User: This site poses a chemical problem: acidic side chains sit close to an arginine, aromatic rings and a greasy patch lined with cysteines, so a binder needs both charge and bulk, each in its place. The target is an oxidoreductase from Amycolatopsis, and the binder is an antibody Fv.
Target: MNRLGVEPSGTGFLDWTIDGVALRSLVPAEQRTPLFLDDELWREAAVGTLRRLLGGLPGDFDDGRVALLVCPQCGDLGCGAYSVEVVFGDDVVEWRAFGWQTDYEPFDDPEEYRFTGARFERMAYETLLGDLLSNYRA
Starting heavy and light chains: VH: EVQLVESGGGLVQPGGSLRLSCAASGFTKSGGPIHWVRQAPGKGLEWVAVVFRRSGYTNYADSVKGRFTISADTSKNTAYLQMNSLRAEDTAVYYCSRYKHIRDYGLTYWGQGTLVTVSS VL: DIQMTQSPSSLSASVGDRVTITCRASQDISNRLAWYQQKPGKAPKLLIYSADKLKSGVPSRFSGSRSGTDFTLTISSLQPEDFATYYCQQSDDDSGLATFGQGTKVEIK

This is the structural model for those sequences.
Amino acid sequence: MNRLGVEPSGTGFLDWTIDGVALRSLVPAEQRTPLFLDDELWREAAVGTLRRLLGGLPGDFDDGRVALLVCPQCGDLGCGAYSVEVVFGDDVVEWRAFGWQTDYEPFDDPEEYRFTGARFERMAYETLLGDLLSNYRA
Amino acid sequence: EVQLVESGGGLVQPGGSLRLSCAASGFTKSGGPIHWVRQAPGKGLEWVAVVFRRSGYTNYADSVKGRFTISADTSKNTAYLQMNSLRAEDTAVYYCSRYKHIRDYGLTYWGQGTLVTVSS
Amino acid sequence: DIQMTQSPSSLSASVGDRVTITCRASQDISNRLAWYQQKPGKAPKLLIYSADKLKSGVPSRFSGSRSGTDFTLTISSLQPEDFATYYCQQSDDDSGLATFGQGTKVEIK
Repeated sequence: MNRLGVEPSGTGFLDWTIDGVALRSLVPAEQRTPLFLDDELWREAAVGTLRRLLGGLPGDFDDGRVALLVCPQCGDLGCGAYSVEVVFGDDVVEWRAFGWQTDYEPFDDPEEYRFTGARFERMAYETLLGDLLSNYRA
Repeated sequence: EVQLVESGGGLVQPGGSLRLSCAASGFTKSGGPIHWVRQAPGKGLEWVAVVFRRSGYTNYADSVKGRFTISADTSKNTAYLQMNSLRAEDTAVYYCSRYKHIRDYGLTYWGQGTLVTVSS
Repeated sequence: DIQMTQSPSSLSASVGDRVTITCRASQDISNRLAWYQQKPGKAPKLLIYSADKLKSGVPSRFSGSRSGTDFTLTISSLQPEDFATYYCQQSDDDSGLATFGQGTKVEIK
């Protein structure tokens, strides 16, 4: 089982960590970041991302996939994002098929990434994301 | 087939306004950025503006900031360029253009252009 | 702001000649560069994307290359239909900003 976490970045947002390693360090050096900024400007976008990752909202894309890393300038999916399929089991939440996606191209990214997915204990996953979500709703 | 069609060009006095349209057809999805690029008579290409159609995020060349407004109507698959406070140096053929894939970093689709003439 | 310096501004060549056009970026732009051909009265036509990838339907005599911040368009054997103006263009990967070079007019000798 992988361990999902977060850590502060040098650019005013939180980075995802997978087993203590920053997700952005496992992917191509693209100008993309998580949407959870502790910046008031991005609060609503961060809440949306957390709710989608918890299964409380439809995914970002027509195929149900959720954007993990988005354009820090515009936040628009047409600029491109790194996305995953989020699959809820009884005891496990899985992030599958990490890849590049836009809202106007089919998802068929042929690239091989160092990070392709992760499996999380469901209680730990939901506790982390629920705690993060409560911080934004305070 | 994929097609972009510009309209709304014409003759206008300095200080006047025009609204250009870029209608897109043949795309499987209505998302994605739309660009405007212009070319003054006998001159090179100059990028003007972009709109990301879902969010409404925009950006502009310095030469048009504060005077031009780009927008999109996702329900009509159409982008607009509202041009205010027009000057003689805004005289150009205006093209709309679009990526096929954003990571190509190349504008694949172009319209045929619409002429804007700013003259007394 | 990123500046693109394109050279030469014009050149004269004969059918069959090898033609080379260069663009230099003012800073690192990775592979975010495209080349376009434009004929009088027509819209620009994409030739090369991602610095060195040939667009489908473009003749194989066209090629692009990159060395650091220097980018080159090459026409290996100039044909009569290749007399046109050529532009490079860089793209920002997160804001949609773009910058064109000044253009290179290729004329018949």
What should I know before we compare designs?

Model: Everything here, structures and outcomes alike, is a model's opinion of the interface; none of it was measured at the bench. On the target, the acids include Glu30, Asp76, Asp103 and Glu105, the arginine is Arg32, and Trp100, Tyr104 and Cys79 offer flatter or greasier surface. Residues are numbered sequentially along each chain. The starting design is the first template, and its predicted pose is too uncertain to read contacts from.

User: Start with heavy-chain P33L + F52W + S55R and light-chain D94N, which touch CDR-H1, CDR-H2 and CDR-L3. Is this variant a stronger binder?

Model: No, it's predicted to be a weaker one, so the template stays. Neither pose is reliable at these four positions, so the contacts can't say why, and no single swap can be blamed.

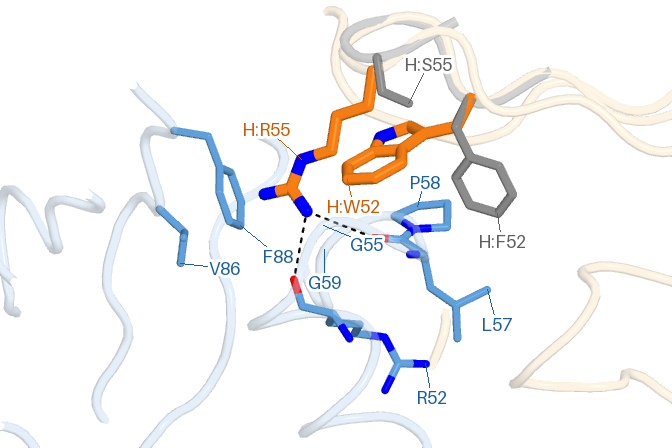
Heavy-chain F52W and S55R, with the old binder laid onto the new pose: old side chains gray, new ones orange, and target residues including Arg52, Leu57 and Phe88 blue. The close-ups each come from a single predicted structure, whose polar contacts are dashed; the description keeps to bonds found in a majority of the models.

User: Now a single swap in CDR-H2, heavy-chain F52L, which trades an aromatic ring for a smaller greasy side chain. Is complex formation with the target favoured or disfavoured?

Model: Neither; predicted formation is essentially unaffected, and Phe52 stays in the template. Both side chains are greasy, which may be why little changes, but with no dependable pose before or after, that is a loose inference.

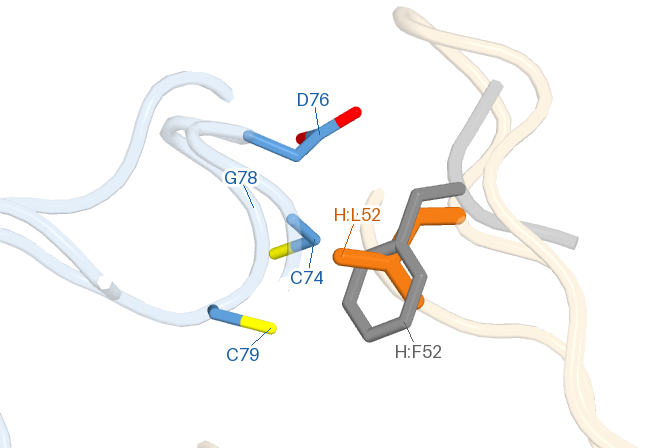
Heavy-chain F52L beside target Cys74, Asp76, Gly78 and Cys79.

User: Next is heavy-chain H101R, in the middle of CDR-H3. Would it leave the binder binding the target any differently from the template?

Model: Yes, more strongly, by prediction, and Arg101 joins the template. His101 had no contact we could trust. Arg101 packs against target Glu105 and forms a salt bridge with it. The likely reason is simple: a positive charge now faces a negative one.

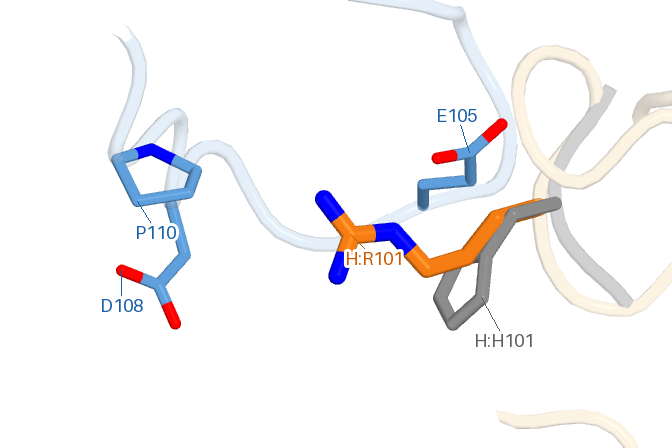
Heavy-chain H101R beside target Glu105, Asp108 and Pro110.

User: Back to CDR-H2 for heavy-chain F52I on this new template. Does that tend to improve or spoil binding to the target?

Model: It tends to spoil it, and the predicted loss is large, so Phe52 stays. In this template Phe52 packs against target Asp76, Gly78 and Cys79; with Ile52 the confident pose is gone. Ile is smaller and has no ring, so it probably covers that patch less well. The neutral result for Leu52 doesn't contradict this outright, since it came from a template without a reliable pose.

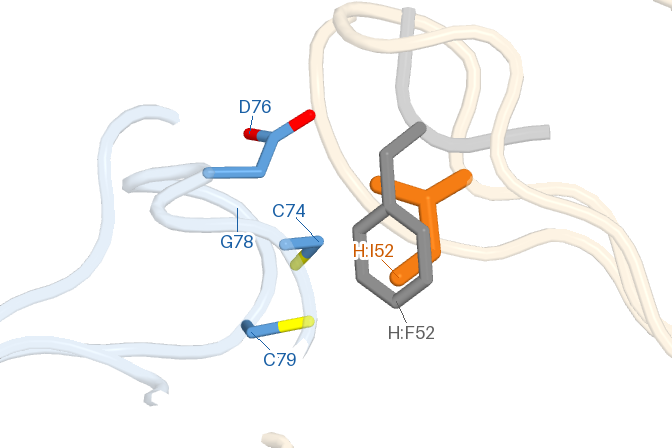
Heavy-chain F52I beside target Cys74, Asp76, Gly78 and Cys79.

User: Consider heavy-chain K29Y + S30R in CDR-H1, I102P in CDR-H3 and light-chain D93L in CDR-L3. Is the combined variant a stronger binder?

Model: No, it's predicted to be far weaker, and the template is unchanged. Before the swaps, Lys29 packs on target Tyr104, and Ile102 packs on Cys79 and Trp100 while its backbone hydrogen-bonds to Tyr104 and Glu105. The backbone of light-chain Asp93 hydrogen-bonds to Arg32. Ser30 has no lasting contact. None of this survives in a trustworthy pose. Losing Asp93's negative charge near Arg32 may contribute, but the four swaps can't be separated.

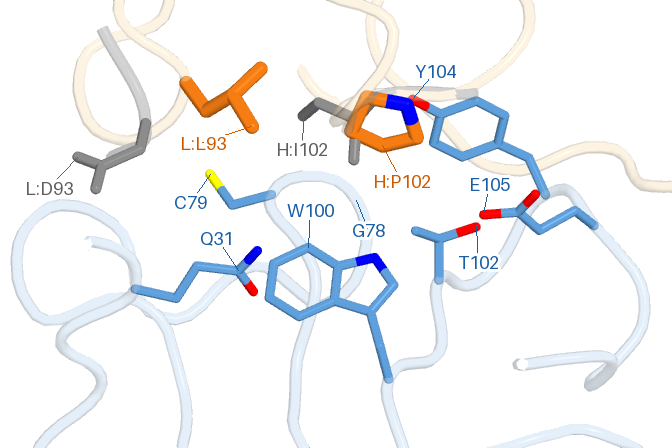
Heavy-chain I102P and light-chain D93L beside target residues including Arg-flanking Gln31, Cys79, Trp100, Tyr104 and Glu105.

User: What about heavy-chain R103L alone, near the tip of CDR-H3? Is complex formation favoured or disfavoured?

Model: Disfavoured, according to the prediction, so Arg103 is kept. It forms salt bridges with target Glu30 and Asp109 and lies against Trp100. Leu103 could still offer grease to the tryptophan, but it has no charge for the two acids, which is the probable cost. No confident pose remains.

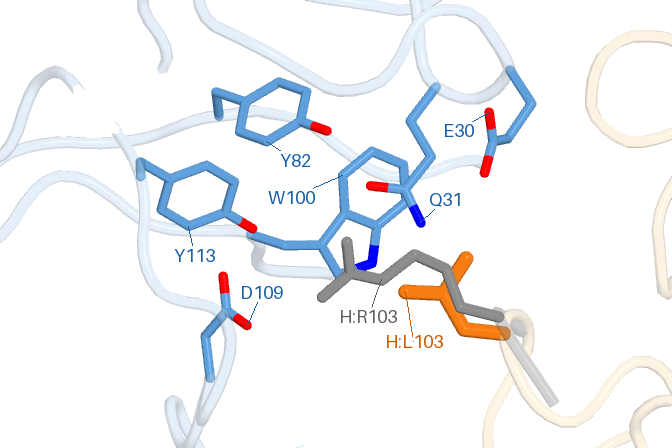
Heavy-chain R103L beside target residues including Glu30, Trp100 and Asp109.

User: Its neighbour, then: heavy-chain I102R. That puts a positive charge in the neighbourhood of target Arg32. Would the binder bind any differently from the template?

Model: Yes, more strongly, by prediction, and Arg102 is carried forward. Ile102 packed on Cys79 and Trp100. Arg102 keeps the Cys79 contact, exchanges Trp100 for Thr102, and adds a side-chain hydrogen bond to the backbone of Cys79. The backbone hydrogen bonds to Tyr104 and Glu105 remain. The new polar contact plausibly outweighs the like charge near Arg32.

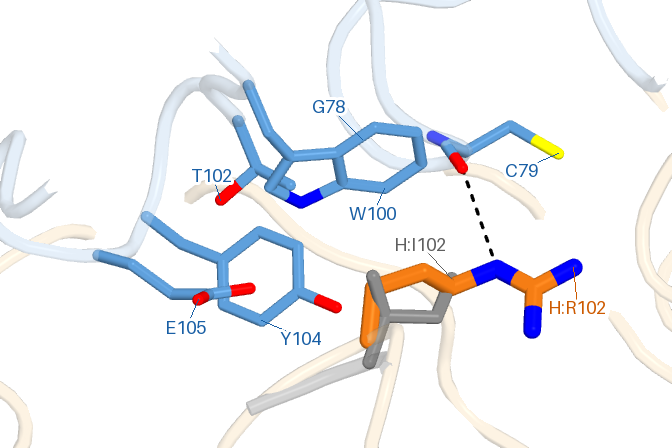
Heavy-chain I102R beside target residues including Cys79, Trp100, Thr102, Tyr104 and Glu105.

User: Suppose three arginines go at once: heavy-chain R54N in CDR-H2 with R102Y + R103L in CDR-H3. Does that tend to improve or spoil binding?

Model: It tends to spoil it, with a large predicted loss, and the template keeps all three arginines. Arg54 forms a salt bridge with target Asp103, Arg102 holds the backbone of Cys79, and Arg103 packs on Trp100. Afterwards no pose is convincing. Removing three positive charges from a site rich in acids is a likely cause, though their shares are unknown.

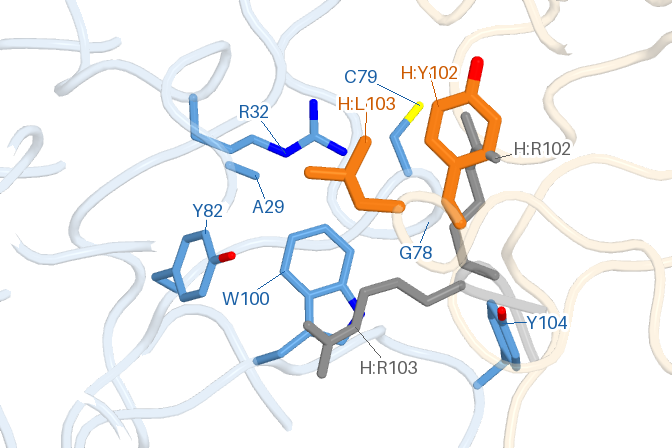
Heavy-chain R102Y and R103L beside target residues including Arg32, Cys79, Tyr82 and Trp100.

User: Now heavy-chain G31H in CDR-H1, Y99W in CDR-H3, and light-chain D94L + S95H in CDR-L3. Is this variant a stronger binder?

Model: Yes, it's predicted to be stronger, and all four swaps enter the template. Light-chain Leu94 spreads over target Gln31, Cys71, Pro72 and Gln73, where Asp94 met only Gln73. His95 gains a hydrogen bond to Gln73. His31 and Trp99 make only light contact, much as Gly31 and Tyr99 did, and Arg102 loses its backbone hydrogen bond to Tyr104. The wider greasy contact at position 94 may help, but the swaps came together, so none earns sole credit.

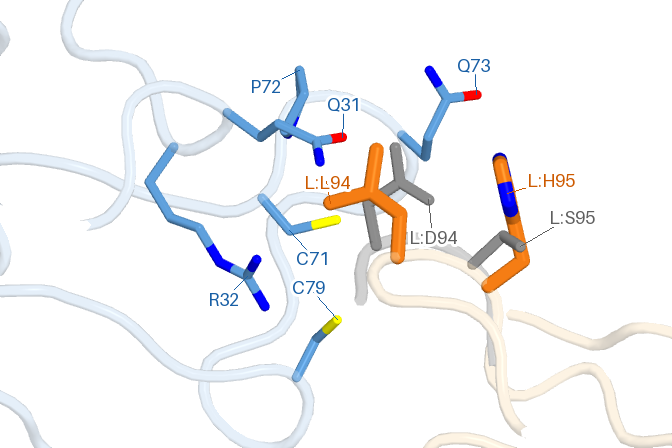
Light-chain D94L and S95H beside target residues including Gln31, Cys71, Pro72 and Gln73.

User: Take heavy-chain S30R + G32P + R102P with light-chain L94D, which restores the original Asp94. Is complex formation favoured or disfavoured?

Model: Strongly disfavoured, by prediction, so none is kept. Arg102 had been holding the backbone of Cys79, and Leu94 had been covering its four target neighbours; Gly32 only grazed Tyr104, and Ser30 had no steady partner. All four positions lose their confident pose. Pro102 can't replace arginine's charged, polar reach, a plausible part of the loss but not a proven one.

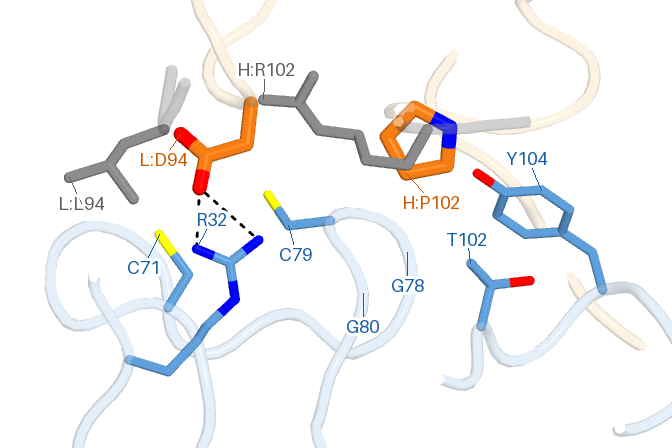
Heavy-chain R102P and light-chain L94D beside target residues including Arg32, Cys71, Cys79 and Tyr104.

User: Heavy-chain R102F tests that position alone, removing the charge near Arg32 but keeping bulk. Would it bind any differently from the template?

Model: Yes, more weakly, by prediction, and Arg102 stays. Phe102 still packs on target Cys79 and Trp100 and keeps the backbone hydrogen bond to Glu105. What disappears is the side-chain hydrogen bond to the backbone of Cys79. That lost polar contact probably costs more than relief from the like charge returns, even though light-chain His95 now packs on Cys71.

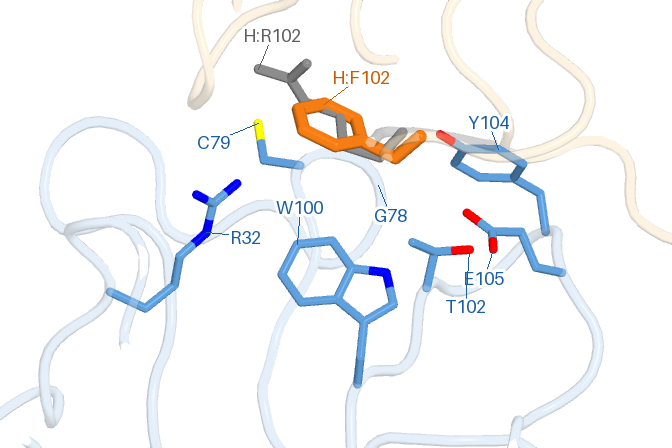
Heavy-chain R102F beside target residues including Arg32, Cys79, Trp100 and Glu105.

User: Consider heavy-chain S30E in CDR-H1, F52Y in CDR-H2, and K100N + R103S in CDR-H3. Does this set tend to improve or spoil binding?

Model: It tends to spoil it, and the predicted drop is large; the template stands. Phe52 was packed on Asp76, Gly78 and Cys79, and Arg103 on Trp100, while Lys100 lightly touched Tyr104 and Glu105. No reliable pose replaces them. The set removes two positive charges and adds a negative one facing an acidic site, a reasonable suspicion, but Tyr52 can't be judged separately.

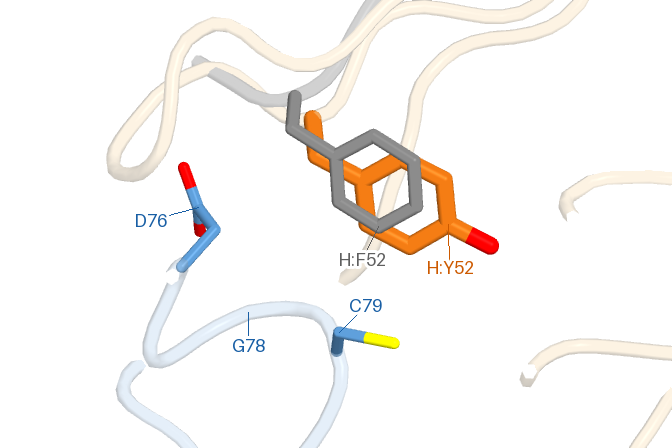
Heavy-chain F52Y, with the variant laid onto the earlier design's pose, beside target Asp76, Gly78 and Cys79.

User: And heavy-chain S30L + G32L in CDR-H1, Y57D in CDR-H2 and R98S at the start of CDR-H3? Is that variant a stronger binder?

Model: No, it's predicted to be far weaker, and nothing is carried forward. Tyr57 packs on target Cys74, while Gly32 and Arg98 only brush Tyr104. After the swaps no contact can be trusted. Asp57 replaces a large ring with a small negative charge, which probably suits this site poorly, but the other three swaps may matter too.

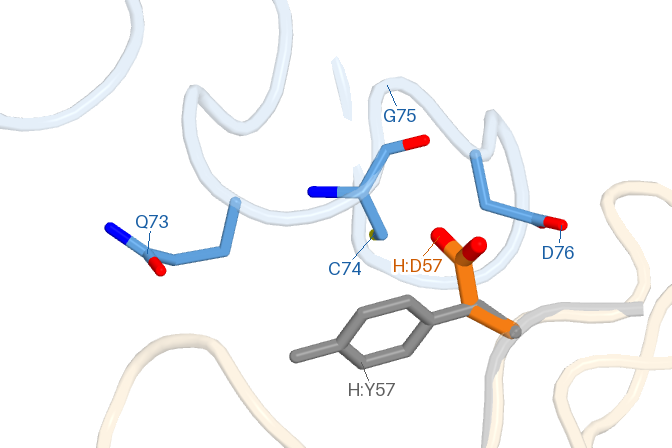
Heavy-chain Y57D, with the variant laid onto the earlier design's pose, beside target Gln73, Cys74, Gly75 and Asp76.

User: Heavy-chain S55N is a gentler change in CDR-H2, one small polar residue for another. Is complex formation favoured or disfavoured?

Model: Neither; predicted formation is about the same, so Ser55 remains for now. Ser55's side chain hydrogen-bonds to target Asp76. Asn55 instead reaches the backbone of Cys74, while the backbone hydrogen bond and packing at Asp76 persist. One polar contact seems to replace another. Arg54 and Arg103 also gain contacts, without a predicted benefit overall.

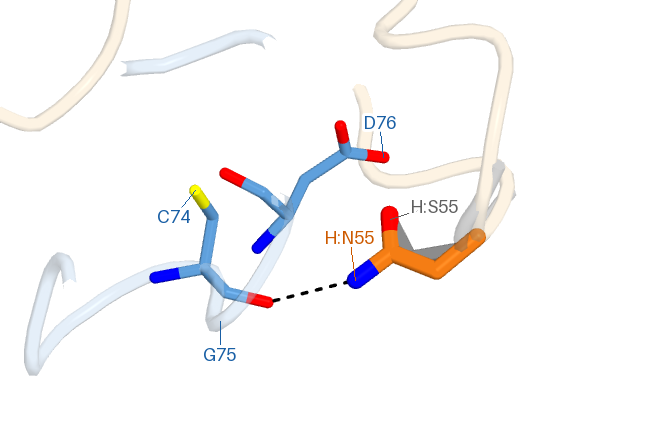
Heavy-chain S55N beside target Cys74, Gly75 and Asp76.

User: Then combine heavy-chain S55N with light-chain H95S + A98I in CDR-L3. Ser95 is the original residue there. Would this bind any differently from the template?

Model: Yes, more strongly, by prediction, and all three swaps are adopted. Asn55 makes the same contacts as before. Ser95 gives up His95's hydrogen bond and packing at Gln73, and position 98 has no steady target contact either way. Elsewhere, Arg54 gains a hydrogen bond to the backbone of Asp60, and Trp99 gains one to Tyr104. S55N alone was neutral, so the gain seems to need the light-chain swaps, but the contacts don't show which one or how.

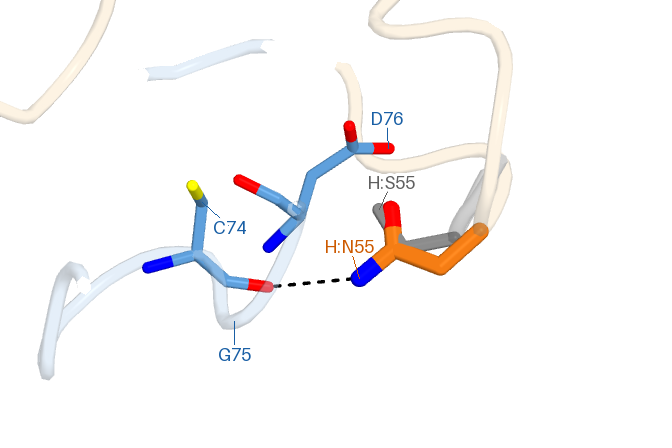
Heavy-chain S55N, in the design that also carries light-chain H95S and A98I, beside target Cys74, Gly75 and Asp76.

User: On that template, try heavy-chain K29H in CDR-H1, R53P in CDR-H2 and light-chain L94Y in CDR-L3. Does this tend to improve or spoil binding?

Model: It tends to spoil it, by a large predicted margin, so the template stays. His29 still packs on target Tyr104 and adds Asp103. Pro53 loses a faint touch on Asp76, and Tyr94 keeps Cys71 and Gln73 but drops Gln31 and Pro72. The hydrogen bonds from Arg54 to Asp60 and Trp99 to Tyr104 also vanish. Those losses point the right way, but hardly account for so large a drop.

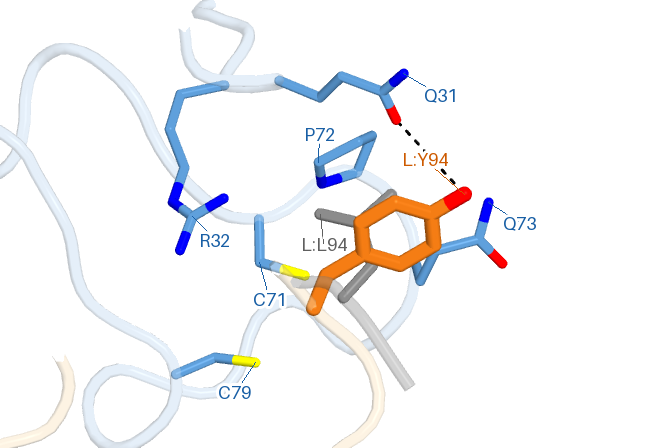
Light-chain L94Y beside target residues including Gln31, Cys71, Pro72 and Gln73.

User: Which design is best overall, and what does it carry?

Model: The best is the one with heavy-chain S55N and light-chain H95S + A98I. Relative to the start it carries heavy-chain G31H, S55N, Y99W, H101R and I102R, and light-chain D94L and A98I. It is predicted to bind far better than the start, through an interface modelled with moderate confidence.
Final heavy and light chains: VH: EVQLVESGGGLVQPGGSLRLSCAASGFTKSHGPIHWVRQAPGKGLEWVAVVFRRNGYTNYADSVKGRFTISADTSKNTAYLQMNSLRAEDTAVYYCSRWKRRRDYGLTYWGQGTLVTVSS VL: DIQMTQSPSSLSASVGDRVTITCRASQDISNRLAWYQQKPGKAPKLLIYSADKLKSGVPSRFSGSRSGTDFTLTISSLQPEDFATYYCQQSDDLSGLITFGQGTKVEIK

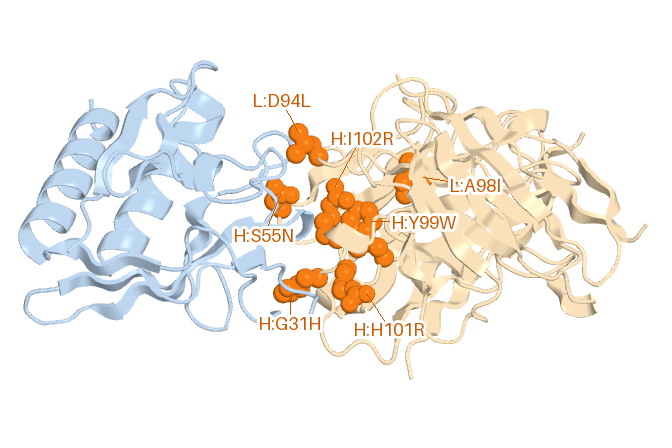
The whole final complex, with the target pale blue, the binder pale orange, and side chains that differ from the start shown as orange spheres.

User: So what does this target want from a binder?

Model: The predictions favor positive charge in heavy-chain CDR-H3. Arg101 meets Glu105. Arg102 holds the backbone of Cys79, and Ile or Phe there is predicted to be weaker. Arg103 serves Glu30 and Trp100, and Leu alone is weaker. In CDR-H2, Arg54 pairs with Asp103, though its loss was tried only alongside others.

Bulk matters in specific places. Phe52 covers Gly78 and Cys79; Ile is much worse, Leu was neutral only on the uncertain starting pose, and Trp and Tyr were tried only in losing sets. Tyr57 suits Gln73 and Cys74. Light-chain Leu94 covers Cys71 and Pro72, and the sets that replaced it with Asp or Tyr fell sharply. Position 55 accepts small polar residues, Ser or Asn.

Avoid stripping the arginines, adding acids that face this acidic surface, or shrinking Phe52. Be wary too of changing Ser30: it has no steady contact, yet every set that altered it fell sharply, though its own part is unresolved.